# Design review: a nanobody against a DUF5405 protein

The starting design is a 117-residue nanobody that sits across loop, strand and helix surfaces of its target, a DUF5405 domain-containing protein from Morganellaceae.

Starting nanobody: QVQLQESGGGLVQAGGSLRLSCKASGISFSTSQVTWYRQAPGKERELVALILTNGNTLTVDSVKGRFTISRDNVQNTVYLEMNNLKPEDTAVYYCNAFDSRSLGEYWGQGTQVTVSS

Target: MTLDPKDGVYISGTAFAIQRHVDEDSKAVQWRLLQINKLARCYELVCCHSDPWLLAIELTSYHVNRVKGKGIKSLDVYRQTVDVISRRCETAINALRPETLGGALNV

Here is the predicted structure of the unmutated complex.
Amino acid sequence: MTLDPKDGVYISGTAFAIQRHVDEDSKAVQWRLLQINKLARCYELVCCHSDPWLLAIELTSYHVNRVKGKGIKSLDVYRQTVDVISRRCETAINALRPETLGGALNV
Amino acid sequence: QVQLQESGGGLVQAGGSLRLSCKASGISFSTSQVTWYRQAPGKERELVALILTNGNTLTVDSVKGRFTISRDNVQNTVYLEMNNLKPEDTAVYYCNAFDSRSLGEYWGQGTQVTVSS
């Protein structure tokens, strides 16, 4: 699977991007969570949902689990992880909504 | 080899305006997601505005209607027009780029913006 840069927003500080795909025929919207593989120079599909906020939850959970897997015991680090990742996902989702074309979004 | 150079920061009175520039070498902003972040002392670095390769832009609520991000692909430069500046806008402003060709993320060194009351 190849990410079209025009349809995707990279999540700064992570190896992930969010993409909004609209089927040309049915006009159905599919939100995709993509993982960047720098060695293969491609994007790999992790999951997709019709509801983009489920992608934000998935990516936030992923990063919280990584902090936990490293044995980190600081609540401030967990809180910061949730806040940073969830806000960046929200920004990416809002930037990809149709109502943002040619203008600024509210976050 | 990739360099992002911010400029245009400085001291300005409340209500004033500044235009920040971020000029790139080693990558093309035509294939990059470019984002302005800011960091006030003692606070976390926060997103202010972004521009996508397709031209879509986003600005956060705290600067909505006051800040505008734009891109000039010929000059390989992204701008942040800041109007009606407030003391709470005081921060170091950073340019960030994600280049879709290299799959790399790059940061500039930052430029100080200080808004006096």
């Amino acid at each position: 699977m190849t990410l079209d840069p025009k349809d995707g927003v990279y999540i700064s500080g992570t190896a992930f991007a969010i993409q909004r795909h609209v089927d040309e025929d049915s006009k159905a919207v599919q939100w995709r969570l993509l993982q960047i593989n720098k060695l293969a120079r491609c994007y790999e599909l992790v999951c997709c949902h019709s509801d983009p906020w489920l992608l934000a939850i998935e990516l936030t959970s992923y990063h919280v689990n990584r902090v936990k897997g490293k044995g980190i015991k600081s609540l401030d680090v967990y809180r910061q992880t949730v806040d940073v990742i969830s806000r960046r996902c929200e920004t990416a989702i809002n930037a990809l909504r149709p109502e943002t074309l040619g203008g600024a979004l509210n976050v | 080899q990739v360099q992002l150079q911010e400029s245009g920061g400085g001291l300005v009175q409340a209500g004033g305006s500044l235009r920040l520039s971020c000029k790139a070498s080693g990558i093309s902003f035509s294939t990059s997601q470019v984002t302005w972040y800011r960091q006030a002392p003692g606070k976390e670095r926060e997103l202010v505005a972004l521009i996508l390769t397709n031209g879509n832009t986003l600005t956060v609520d705290s600067v909505k209607g006051r800040f505008t991000i734009s891109r000039d692909n010929v000059q390989n430069t992204v701008y942040l027009e800041m109007n009606n500046l407030k003391p709470e806008d005081t921060a170091v402003y950073y340019c960030n780029a994600f280049d879709s060709r290299s799959l790399g993320e790059y940061w500039g060194q930052g430029t100080q913006v200080t808004v006096s009351s």

Numbering runs sequentially along each chain and follows no antibody scheme. The structures and binding effects described here, however plausible, are computed and have not been measured.

The binder's Q33 (CDR1), L52 (CDR2), F98 and E105 (both CDR3) gather around the target loop carrying V9, Y10 and S12. Binder L103 rests on target strand residues I36, R41 and Y43, while binder L58 and framework L47 lie against the target helix around T91. Each trial mutates the baseline, meaning the best nanobody so far.

## Trial 1: L50A

Binder L50, in CDR2, only grazes target T91 and A95. With alanine here, predicted affinity falls sharply, and no reliable pose emerges. Such light contacts do not explain the loss; leucine may support the neighbouring binder side chains.

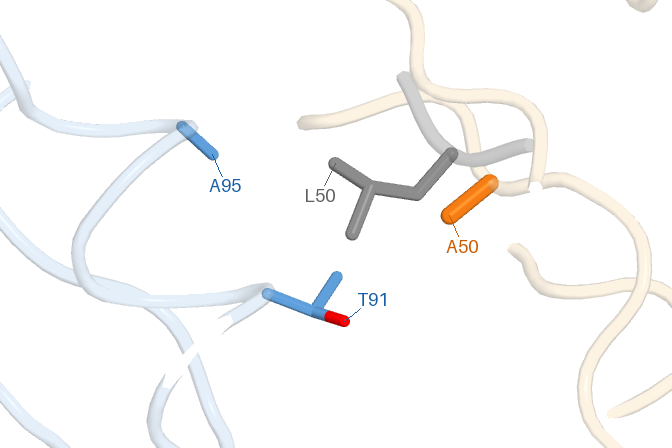
L50A beside target T91 and A95, with the old side chain gray, the new one orange and target residues blue. In every panel, a dashed line is a polar contact in that particular model; the discussion ignores those that don't recur across predictions.

## Trial 2: G104F

Binder G104, in CDR3, brushes target K38. The phenylalanine variant is predicted to bind more weakly. Its placement is uncertain, but the loop may need glycine's flexibility or lack room for a ring.

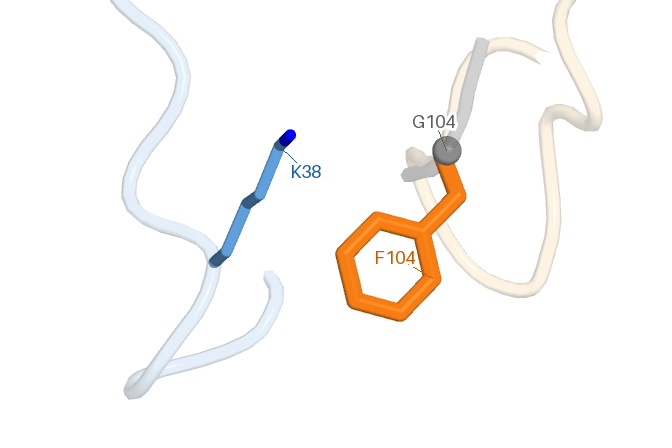
G104F beside target K38.

## Trial 3: T57A+F98R

Binder T57 hydrogen-bonds to the backbone of target G103, and binder F98 lies against target Y10 and I36. The modelled interaction gets much weaker, leaving no dependable pose. A charge in that hydrophobic contact is a plausible cause, though removing threonine's hydroxyl could contribute.

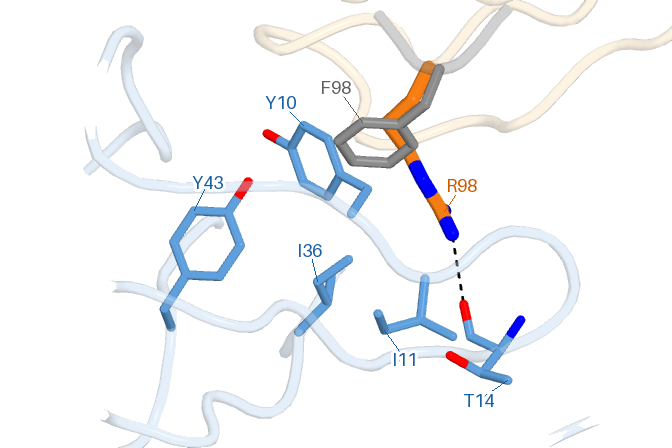
F98R among target Y10, I36 and Y43.

## Trial 4: L52I+L103F

Binder L52 touches target V9, while binder L103 covers target I36, R41 and Y43. Predicted affinity rises, and both mutations enter the baseline.

I52 keeps the V9 contact, and F103 adds target C42 to leucine's partners. Binder N56 gains a hydrogen bond to the backbone of target A95, while binder T57 loses its bond and L58 leaves target V107. Branched isoleucine may reseat CDR2, or the ring may cover the strands better; this trial cannot separate the two.

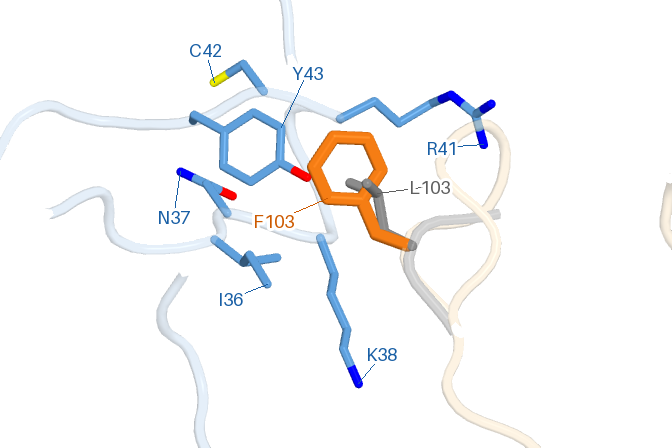
L103F against target I36, R41, C42 and Y43.

## Trial 5: N54G

Binder N54 lightly touches target K6 and D7. Predicted affinity is essentially unchanged with glycine, so the baseline stays. G54 still skims K6, and the asparagine side chain appears to contribute little.

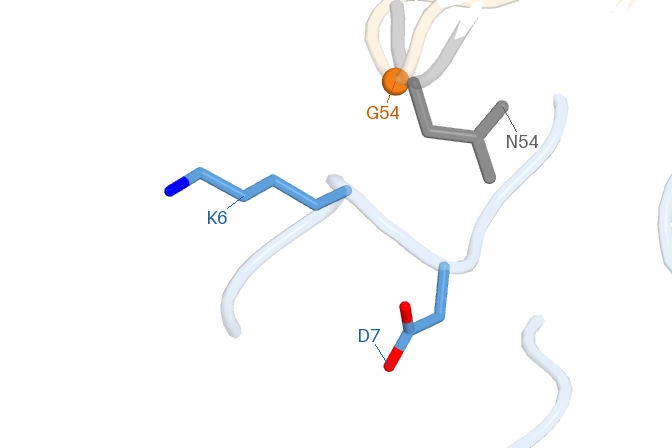
N54G near target K6 and D7.

## Trial 6: L50R+L58Y+F103I

Binder L50 grazes target V9, T91 and A95; L58 rests on target T91, N94 and A95; and F103 covers the strand patch. Together the mutations are expected to hurt badly, and the complex cannot be placed with confidence. Arginine's charge may suit the snug surroundings of position 50 poorly, but the other changes could share the blame.

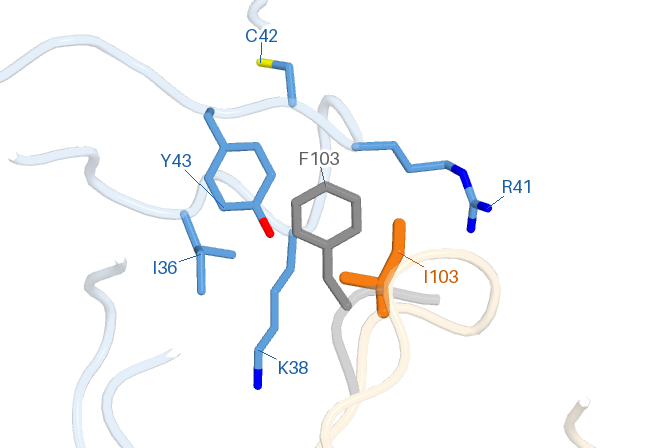
F103I laid onto the earlier design's pose, with target I36, R41, C42 and Y43.

## Trial 7: L58G+F98H+R101T

Binder L58 lies on the target helix, F98 meets target Y10 and I36, and R101 just reaches target R41. This variant is predicted to bind more weakly.

G58 gives up most of the helix contact. H98 keeps Y10 and hydrogen-bonds to target Y43 but loses I36, and T101 bonds to R41 through its own backbone. The new polar contacts probably fail to repay the lost hydrophobic packing.

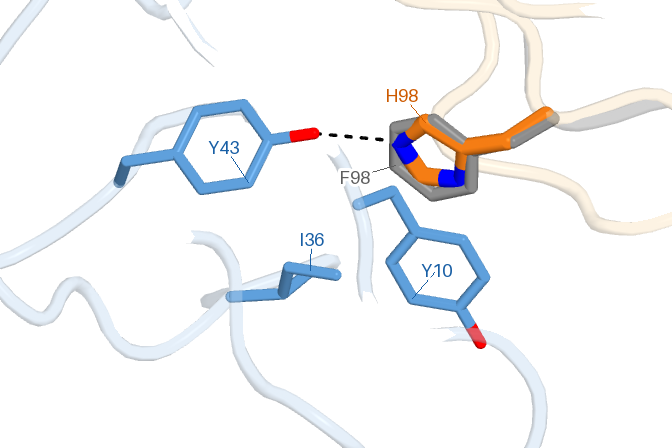
F98H with target Y10, I36 and Y43.

## Trial 8: N54F+F98Y

Binder N54 sits at the edge of target K6 and D7, and F98 presses against target Y10 and I36. Predicted affinity falls steeply, with no trustworthy pose. Tyrosine's extra hydroxyl may be hard to accommodate, or a ring at 54 may disturb CDR2.

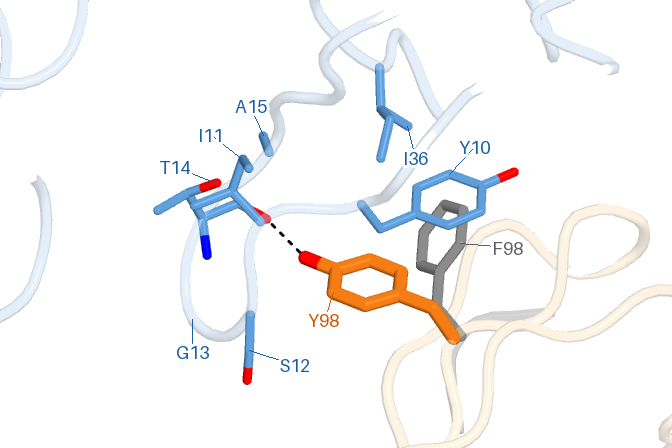
F98Y near target Y10, S12 and I36.

## Trial 9: F98L

Binder F98, which spans target Y10 and I36, now changes alone. The modelled interaction gets weaker. Leucine touches target Y10 and S12 but misses I36, and binder E105 and N56 lose their hydrogen bonds to target Y10 and A95, respectively. The phenyl ring seems to bridge loop and strand in a way the smaller side chain cannot.

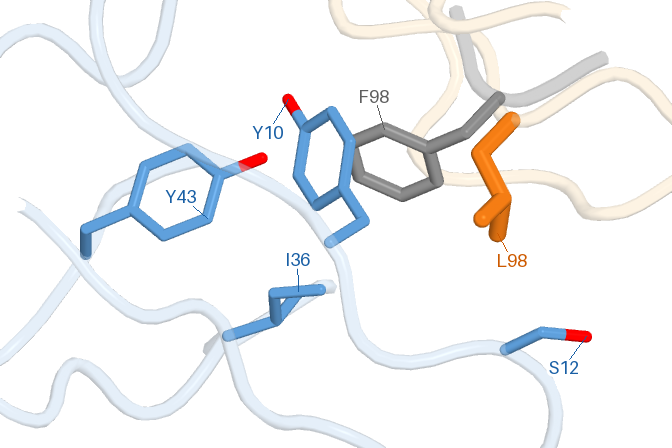
F98L with target Y10, S12, I36 and Y43.

## Trial 10: F103L

Binder F103, lying on target I36, R41, C42 and Y43, reverts to leucine. Predicted affinity holds about level, and the baseline keeps phenylalanine. Leucine trades C42 for target K38, so either side chain appears to serve. Because this variant differs from the start only by L52I, that mutation probably supplies most of the gain in trial 4.

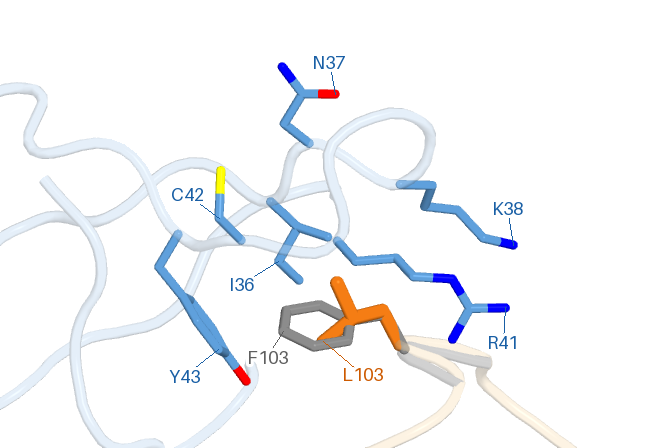
F103L against target I36, K38, R41, C42 and Y43.

## Trial 11: L50K+T57S+F103W

Binder L50 skims target V9, T91 and A95, T57 brushes target T100 and G103, and F103 occupies the strand patch. The combination is predicted to bind far more weakly and yields no reliable pose. Replacing L50 is again a suspect, although tryptophan could also be too bulky.

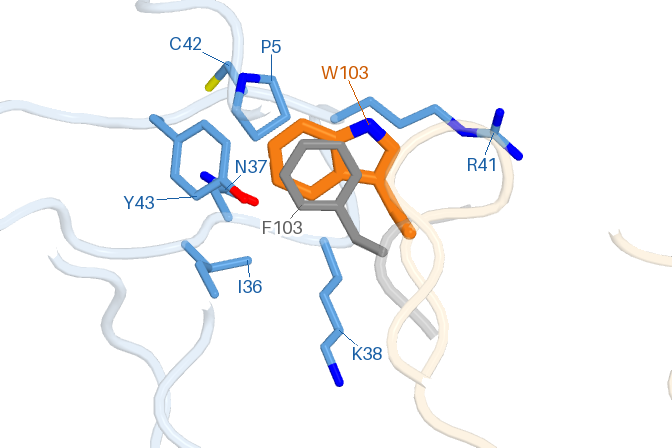
F103W with target P5, I36, R41 and Y43.

## Trial 12: T53Y+T59F

Binder T53 makes glancing contact with target P5 and K6, while T59 has no steady partner. The modelled interaction is about as strong as before, and neither mutation is kept.

The pose shifts, with Y53 lying against target K6 and D7 and hydrogen-bonding to the D7 backbone. F59 finds no lasting contact. Extra contact at this edge seems to bring no net benefit.

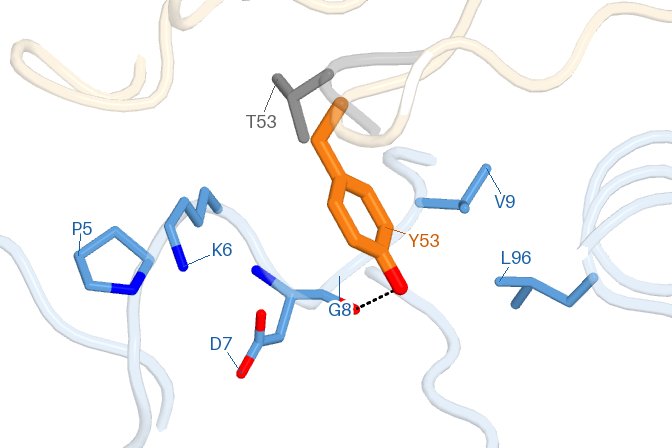
T53Y beside target P5, K6 and D7.

## Trial 13: I52A+E105D

Binder I52 rests on target V9, and E105 hydrogen-bonds to target Y10, S12 and the G13 backbone. Shortening both is expected to hurt severely. No credible pose results, but alanine may leave a gap at V9, and aspartate may fall short of glutamate's partners despite having the same charge.

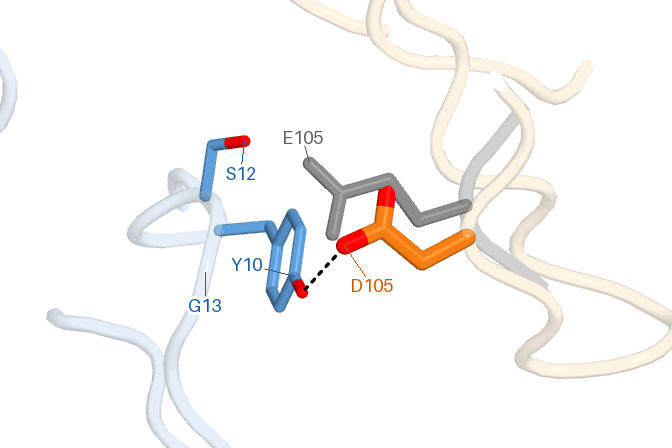
E105D with target Y10, S12 and G13.

## Trial 14: T59I+E105R

Binder T59 makes no consistent contact, whereas E105 bonds to target Y10, S12 and G13. Predicted affinity falls. R105 retains a hydrogen bond to Y10 and reaches the backbone of target T14, but loses S12 and G13. Since I59 stays unengaged, the charge reversal is the likelier cause.

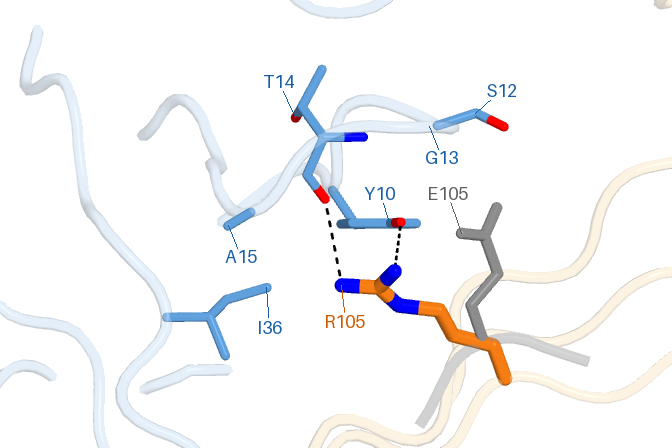
E105R near target Y10, S12, G13 and T14.

## Trial 15: T59N

Binder T59, without a stable target contact, becomes asparagine. This is expected to make little difference, and the baseline stands. N59 also finds no steady partner. Binder E44 loses its hydrogen bond to target Q80, which suggests that bond is dispensable.

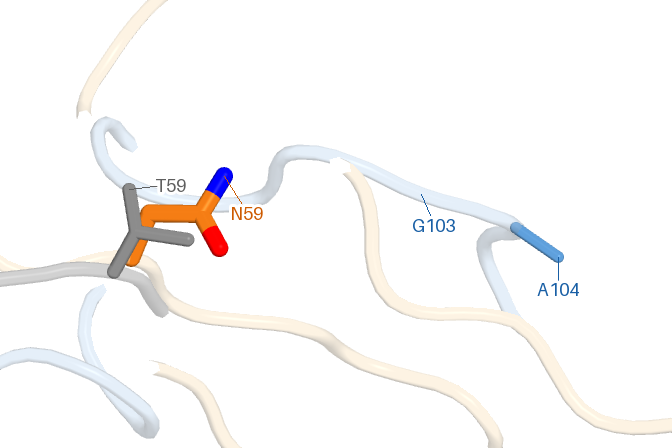
T59N with target G103 and A104.

## Trial 16: L50T+F98W+F103L

Binder L50 lightly meets target V9, T91 and A95, F98 bridges target Y10 and I36, and F103 lies on the strands. The modelled interaction gets far weaker, and the pose is unresolved. F103L is tolerated alone, so suspicion falls on the smaller, polar residue at 50, the larger ring at 98, or both.

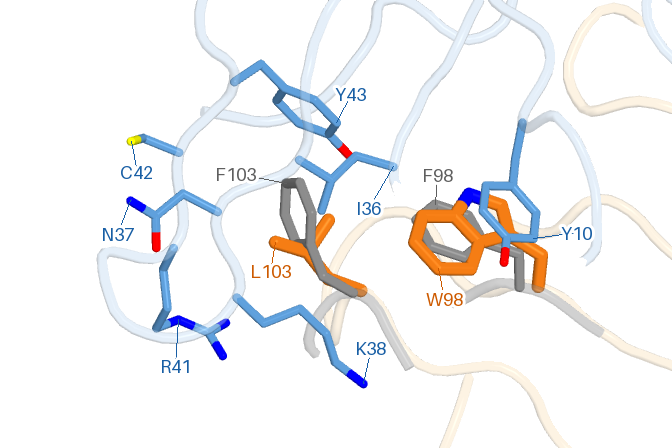
F103L and F98W with target Y10, I36, R41 and Y43.

## Trial 17: L58P+S100T+R101K

Binder L58 sits on target T91, N94 and A95, while S100 and R101 graze target P5 and R41, respectively. The variant is predicted to bind more tightly and becomes the baseline.

P58 keeps the same helix partners, and K101 remains marginal. Binder T100 and F103 now press on target P5, Y37 on target R88, and L50 on target T91, although binder E105 loses its G13 bond. Threonine's added methyl and a stiffer CDR2 could both help, but no mutation is isolated.

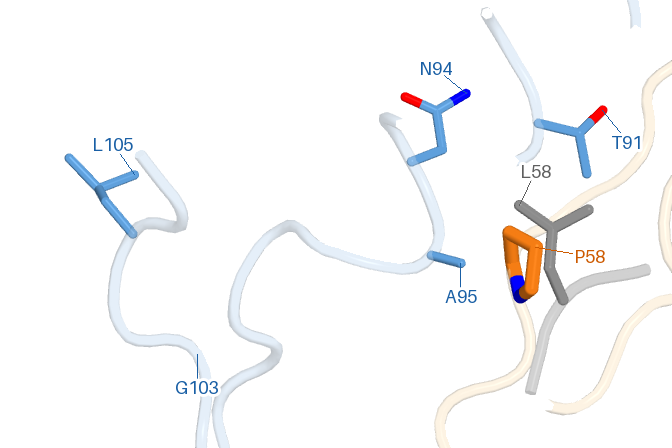
L58P against target T91, N94 and A95.

## Trial 18: P58D

Binder P58 contacts target T91, N94 and A95. With aspartate, predicted affinity rises, and the mutation is carried forward.

D58 still lies against T91 and N94 and adds a hydrogen bond to N94. Binder L47 also gains contact with target R88, and I52 with target L96. A short carboxylate probably suits this spot because it can accept a bond from the asparagine amide, which leucine and proline side chains cannot.

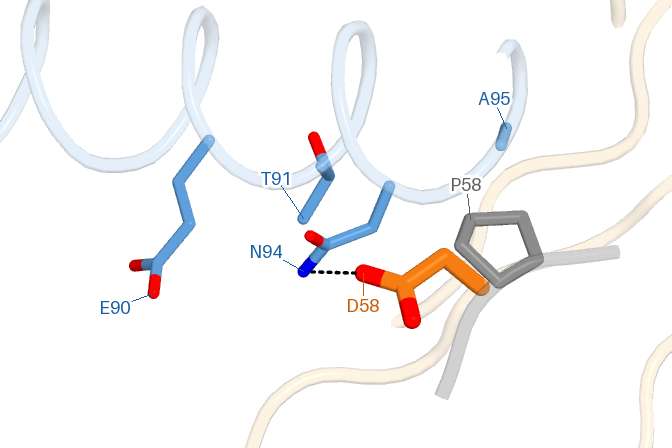
P58D with target E90, T91, N94 and A95.

## The design with L52I+L58D+S100T+R101K+L103F

The trial 18 variant is the best overall. It has a confidently modelled interface and is predicted to bind far more tightly than the start.

Final nanobody: QVQLQESGGGLVQAGGSLRLSCKASGISFSTSQVTWYRQAPGKERELVALIITNGNTDTVDSVKGRFTISRDNVQNTVYLEMNNLKPEDTAVYYCNAFDTKSFGEYWGQGTQVTVSS

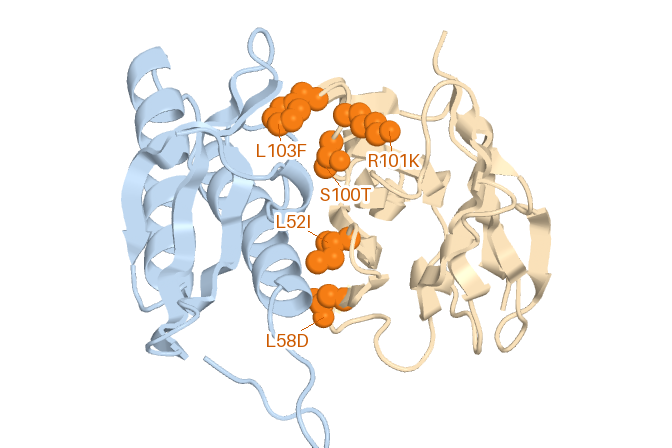
The whole final complex, with the target pale blue, the binder pale orange and side chains that differ from the start as orange spheres.

## What this target wants

At the target's V9, Y10 and S12 loop, the predictions favor binder isoleucine at 52 against V9, phenylalanine at 98 bridging Y10 and I36, and glutamate at 105 bonding to Y10 and S12. Binder Q33 also holds this loop, though it is never varied. On the target strands, phenylalanine and leucine serve about equally at binder position 103.

Along the target helix, the predictions favor aspartate at binder position 58, paired with target N94, and leucine at 50, which appears important despite its light contacts. Binder T100 and K101 are supported only as part of a group. Positions 53, 54 and 59 accept some changes without predicted gain.

The predictions argue against shrinking binder L50 or F98 and against a bulky residue in place of G104. With less certainty, because the evidence comes from combined mutations, they also disfavor positive charge at 50, 98 or 105, larger rings at 98, and shorter side chains at 52 and 105.